Nanobody mutations against a winged helix-turn-helix domain-containing protein

The target is a winged helix-turn-helix domain-containing protein: MKTLTQKERIIRHLKDKGSITSLEAMREYGIMRLTSRVCELKNEGYLIRSEFVSSKNRYNEPVSFSKYSLIS

The starting nanobody, numbered sequentially along its chain: EVQLVESGGGVVQPGRSLRLSCAASGFTFSKFSMSWVRQAPGKGLEWIGDIMSSGFAVYNPSLKSLVTISRDDSTNTLYLQMNSLRAEDTAIYYCAKGSYSDDKKFGLWGKGTLVTVSS

All structures and binding outcomes here come from computer prediction rather than measurement.

Might the nanobody mutation G98->F be expected to make binding poorer? Result: yes, poorer binding is expected. G98, in CDR3, only grazes target G45, and with phenylalanine there the binder has no reliable placement. Glycine has no side chain, so a ring may simply not fit. The starting design remains the baseline.

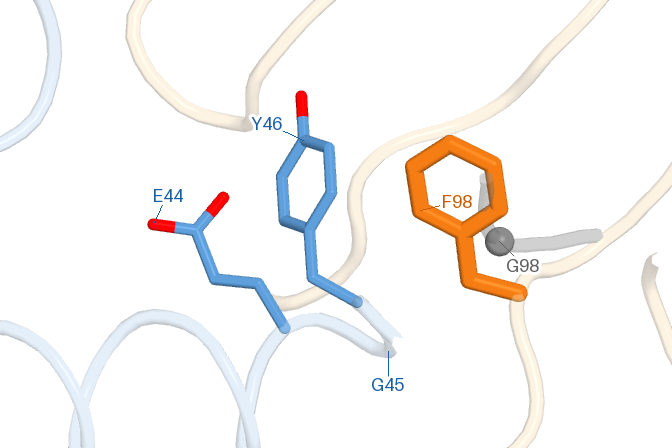
G98->F near target E44, G45 and Y46, with the old side chain gray, the new one orange and target residues blue. Here and below, any dashes link polar atoms that lie close in one sampled model; the text goes by what most predictions agree on, which may be fewer bonds.

Does S53->T weaken or strengthen the association? Result: it is predicted to strengthen it. In CDR2, serine just brushes target E44, whereas threonine packs against it, probably helped by its extra methyl group. Binder S99 also gains a hydrogen bond to the backbone of target G45. This design becomes the baseline.

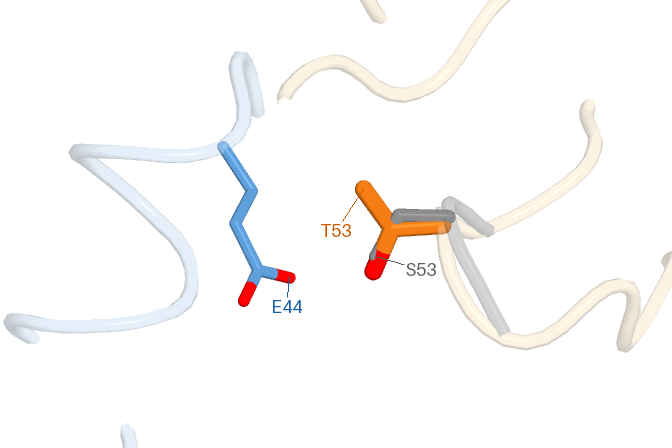
S53->T beside target E44.

Can you tell whether S99->W improves or worsens binding? Result: it greatly worsens predicted binding. S99, in CDR3, hydrogen bonds to the backbone of target G45 and rests against target Y46. With tryptophan, no dependable complex emerges, suggesting that such a close approach to the target's loop needs a small residue. S99 stays.

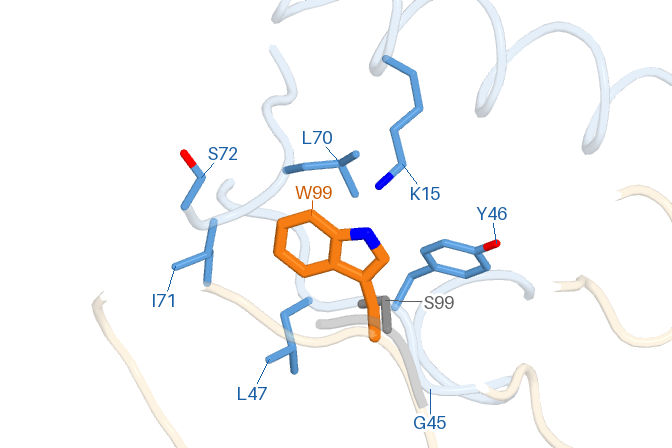
S99->W with target K15, G45, Y46, L47, L70, I71 and S72.

Should we expect Y100->D to bind more poorly? Result: yes, much poorer binding is expected. Y100, in CDR3, has no lasting contact with the target, yet aspartate leaves the binder's placement uncertain. The contacts do not explain this, and the mutation is dropped.

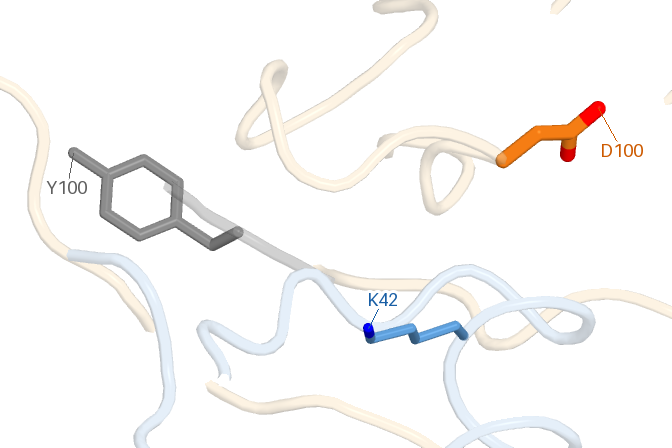
Y100->D overlaid on the baseline pose, with target K42.

Does Y100->K weaken or strengthen the association? Result: it weakens the modelled association. Again there is no steady tyrosine contact to lose, and again the binder cannot be placed reliably. Since both charges fare poorly, this position may prefer an uncharged side chain. The baseline is unchanged.

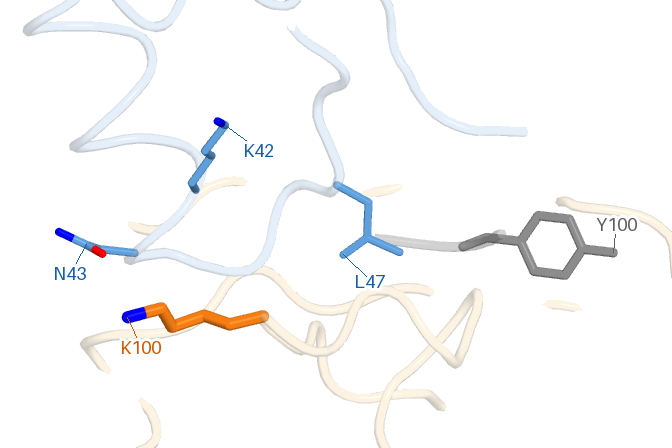
Y100->K overlaid on the baseline pose, with target K42, N43 and L47.

Does F56->H improve or worsen binding? Result: predicted binding is far worse. F56, in CDR2, lies against target L4, E8 and R12, while the histidine design has no convincing pose. A smaller, more polar ring probably covers the leucine and the carbon stretches of the charged side chains less well. F56 is retained.

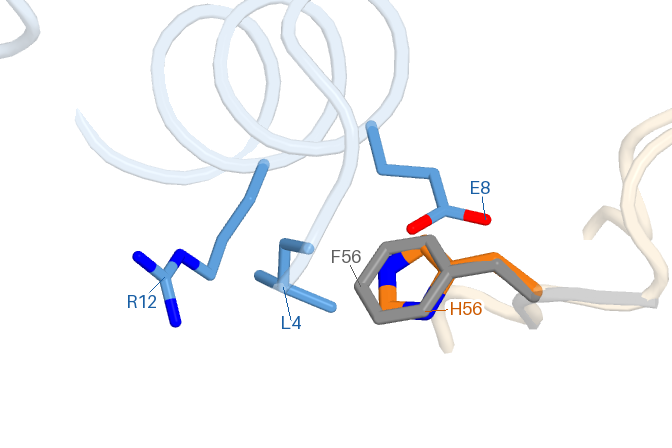
F56->H overlaid on the baseline pose, with target L4, E8 and R12.

Might M52->K bind the target more poorly? Result: yes, far poorer binding is expected. M52, in CDR2, nestles among target K7, E8, I11 and Y46. Lysine yields no trustworthy arrangement, plausibly because it puts a positive charge against nonpolar I11 and close to K7. The baseline keeps methionine.

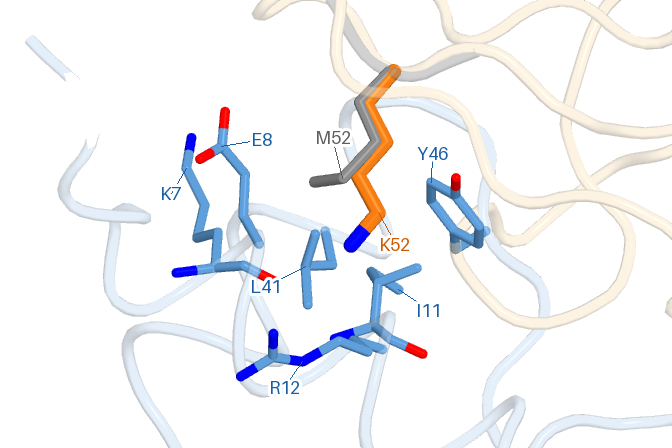
M52->K overlaid on the baseline pose, with target K7, E8, I11, R12, L41 and Y46.

Do G98->Y and K104->L together weaken or strengthen the association? Result: they are predicted to weaken it greatly. Of these CDR3 residues, G98 skims target G45 and K104 makes no consistent contact. The mutated binder has no reliable placement. Crowding at position 98 would fit the phenylalanine result, but the two effects cannot be separated. Neither mutation is kept.

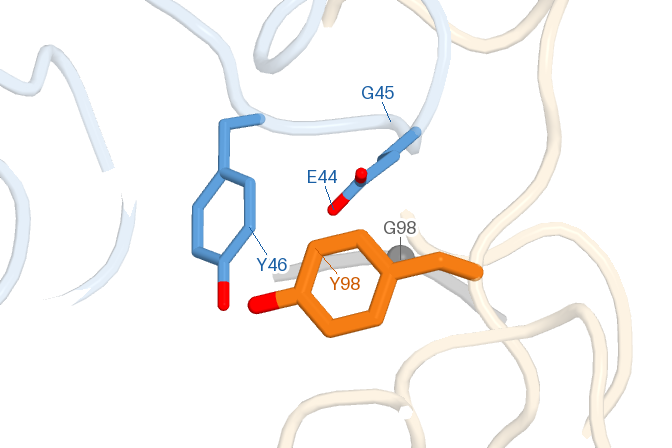
G98->Y with target E44, G45 and Y46.

Can you tell whether V58->N improves or worsens binding? Result: it worsens predicted binding. V58, in CDR2, packs against target I11 and K15, whereas asparagine keeps only K15. Binder S99 also loses its extra hydrogen bond to target G45. A polar amide seems a poor partner for the isoleucine, and valine stays.

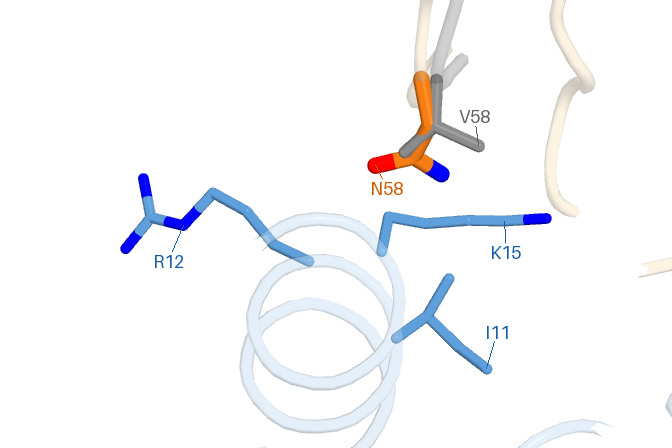
V58->N with target I11, R12 and K15.

Might the design with F56->Y and Y100->V bind more poorly? Result: no, it is expected to bind better. Y56 keeps the packing against target L4 and E8 but not R12, and V100, like the tyrosine before it, has no steady partner. Position 56 remains aromatic and position 100 uncharged, but the contacts do not explain the gain, and neither mutation can take the credit alone. Both enter the baseline.

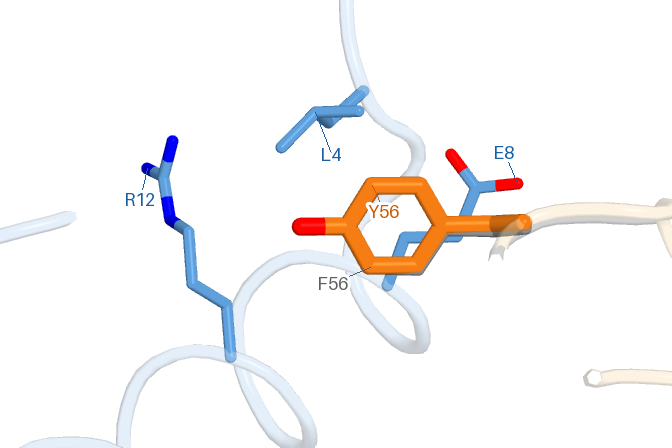
F56->Y with target L4, E8 and R12.

Does S33->A weaken or strengthen the association? Result: neither, as predicted binding is about the same. In CDR1, alanine loses the serine side chain's hydrogen bond to the backbone of target E44. It preserves the backbone-to-backbone bond with E44 and the packing against target Y46, so the hydroxyl appears dispensable. The baseline keeps S33.

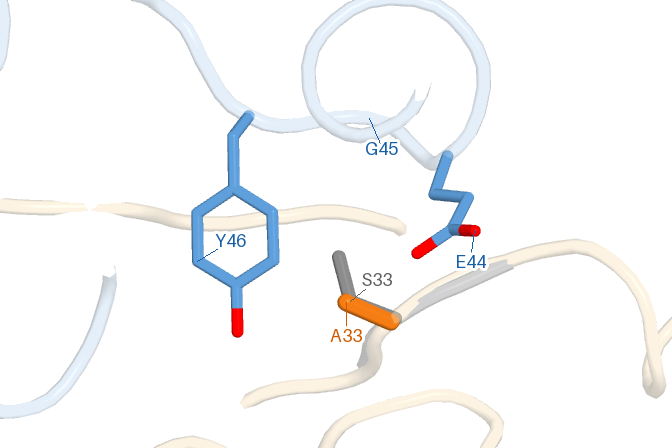
S33->A with target E44, G45 and Y46.

Does D102->L improve or worsen binding? Result: it improves predicted binding. In the baseline, D102 of CDR3 has no stable target contact. Leucine only brushes target S72, and binder S99 loses a hydrogen bond to the backbone of target G45. Removing a charge near the interface may help, though the contacts offer little explanation. This design becomes the baseline.

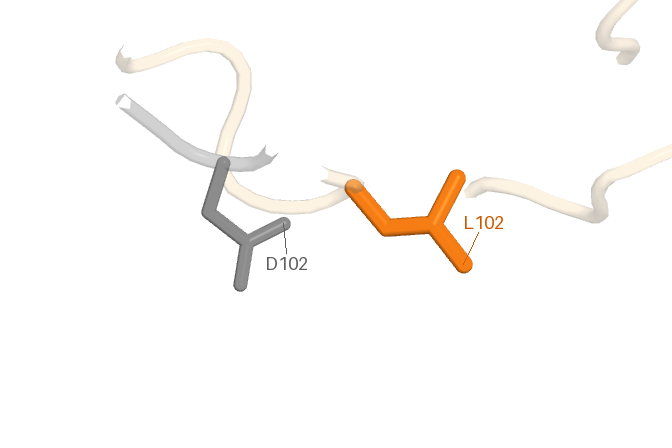
D102->L, with no target residue near enough to draw.

Should we expect S33->T to bind more poorly? Result: no, similar binding is expected. Like alanine, threonine keeps the backbone-to-backbone bond with target E44 and the contact with target Y46. Despite having a hydroxyl, it loses the side-chain hydrogen bond, which again seems to matter little. S33 stays.

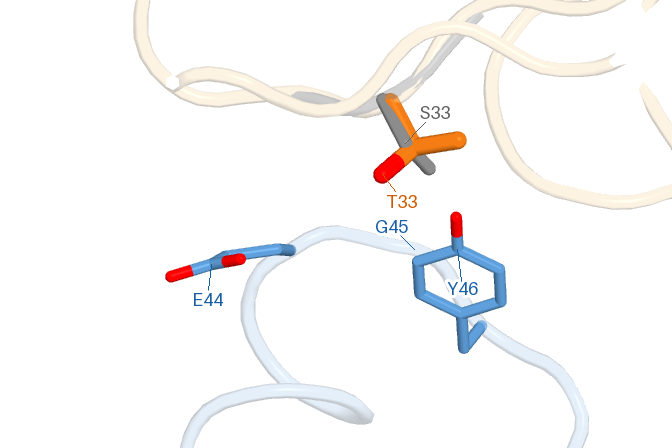
S33->T with target E44, G45 and Y46.

Does G98->A weaken or strengthen the association? Result: it greatly weakens the modelled association. Alanine loses glycine's light touch on target G45, and the binder shifts. Binder F32 moves from target E44 to L47, and the backbone bond of binder S33 slips from target E44 to G45. Binder M52 leaves target K7, while binder S35 gains a hydrogen bond to target K15. Even a methyl group seems too much for the original fit, and G98 is retained.

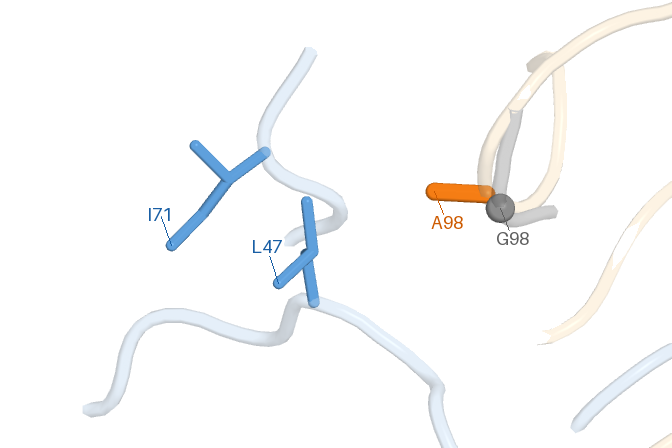
G98->A with target L47 and I71, the baseline binder overlaid on the new pose.

Can you tell whether V58->W improves or worsens binding? Result: it worsens predicted binding. Tryptophan keeps valine's contact with target K15 but trades I11 for R12, and binder D50 gains a hydrogen bond to target Y46. Both replacements at position 58 lose I11, which suggests that compact nonpolar packing there matters. The baseline is unchanged.

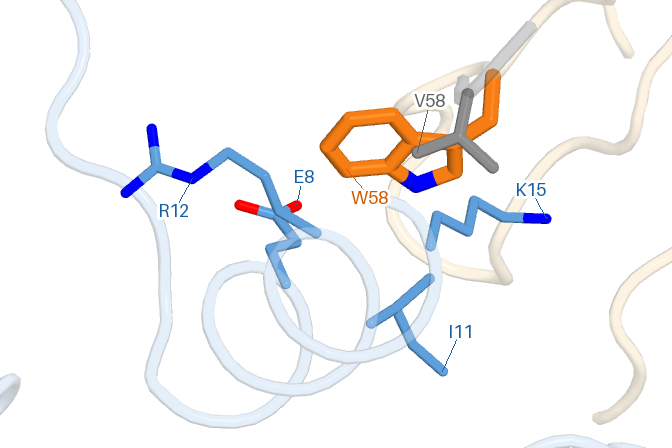
V58->W with target E8, I11, R12 and K15.

Might the design with Y56->F and S99->Y bind more poorly? Result: yes, much poorer binding is expected. F56 regains target R12 alongside L4 and E8. Y99 keeps the backbone bond with target G45 and the packing against Y46, and reaches L70, but loses serine's hydrogen bond to the backbone of target L47. Binder D50 gains a bond to target Y46, while binder V58 loses target I11. Bulk at position 99 is a plausible cause, given the tryptophan result, but this pair does not isolate it. Neither mutation is kept.

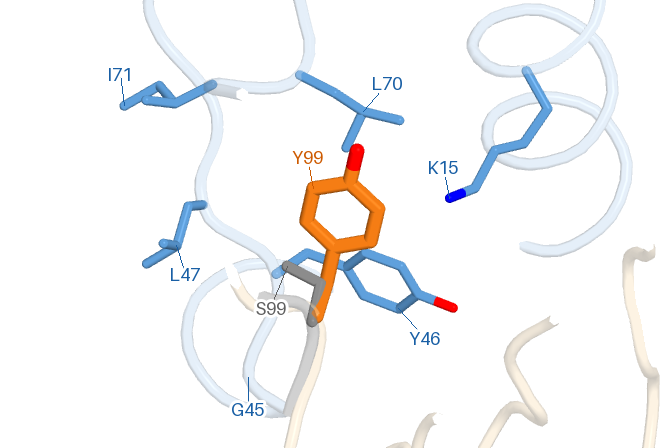
S99->Y with target K15, G45, Y46, L47, L70 and I71.

The best design carries S53->T, F56->Y, Y100->V and D102->L. Its interface is modelled with confidence, and it is predicted to bind far better than the start. Its sequence is: EVQLVESGGGVVQPGRSLRLSCAASGFTFSKFSMSWVRQAPGKGLEWIGDIMTSGYAVYNPSLKSLVTISRDDSTNTLYLQMNSLRAEDTAIYYCAKGSVSLDKKFGLWGKGTLVTVSS

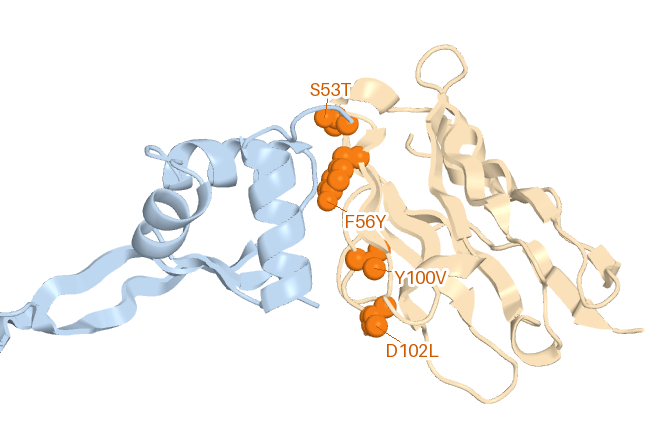
The final complex, with the target pale blue, the binder pale orange and side chains that differ from the start as orange spheres.

The predictions favor a binder that holds two patches of this target. Against the target helix bearing K7, E8, I11 and K15, and nearby L4, they favor nonpolar methionine at binder position 52, a tyrosine or phenylalanine ring at 56 and compact valine at 58. Around these, binder S54 hydrogen bonds to target E8, while target K15 forms a salt bridge with binder D50 and lies against binder W47, although no mutation tests those roles.

Along target E44 to L47, the predictions favor close backbone pairing through small binder residues: serine at 99, and serine, alanine or threonine at 33, with glycine at 98 apparently leaving room for the fit. Binder F32 and T53 pack against target E44, and binder F106 against target L47. Uncharged residues are favored at binder positions 100 and 102, despite little direct contact. The changes to avoid, on these predictions, are any side chain at 98, a large ring at 99, a charge at 100, lysine at 52, histidine at 56, and a polar or bulky residue at 58.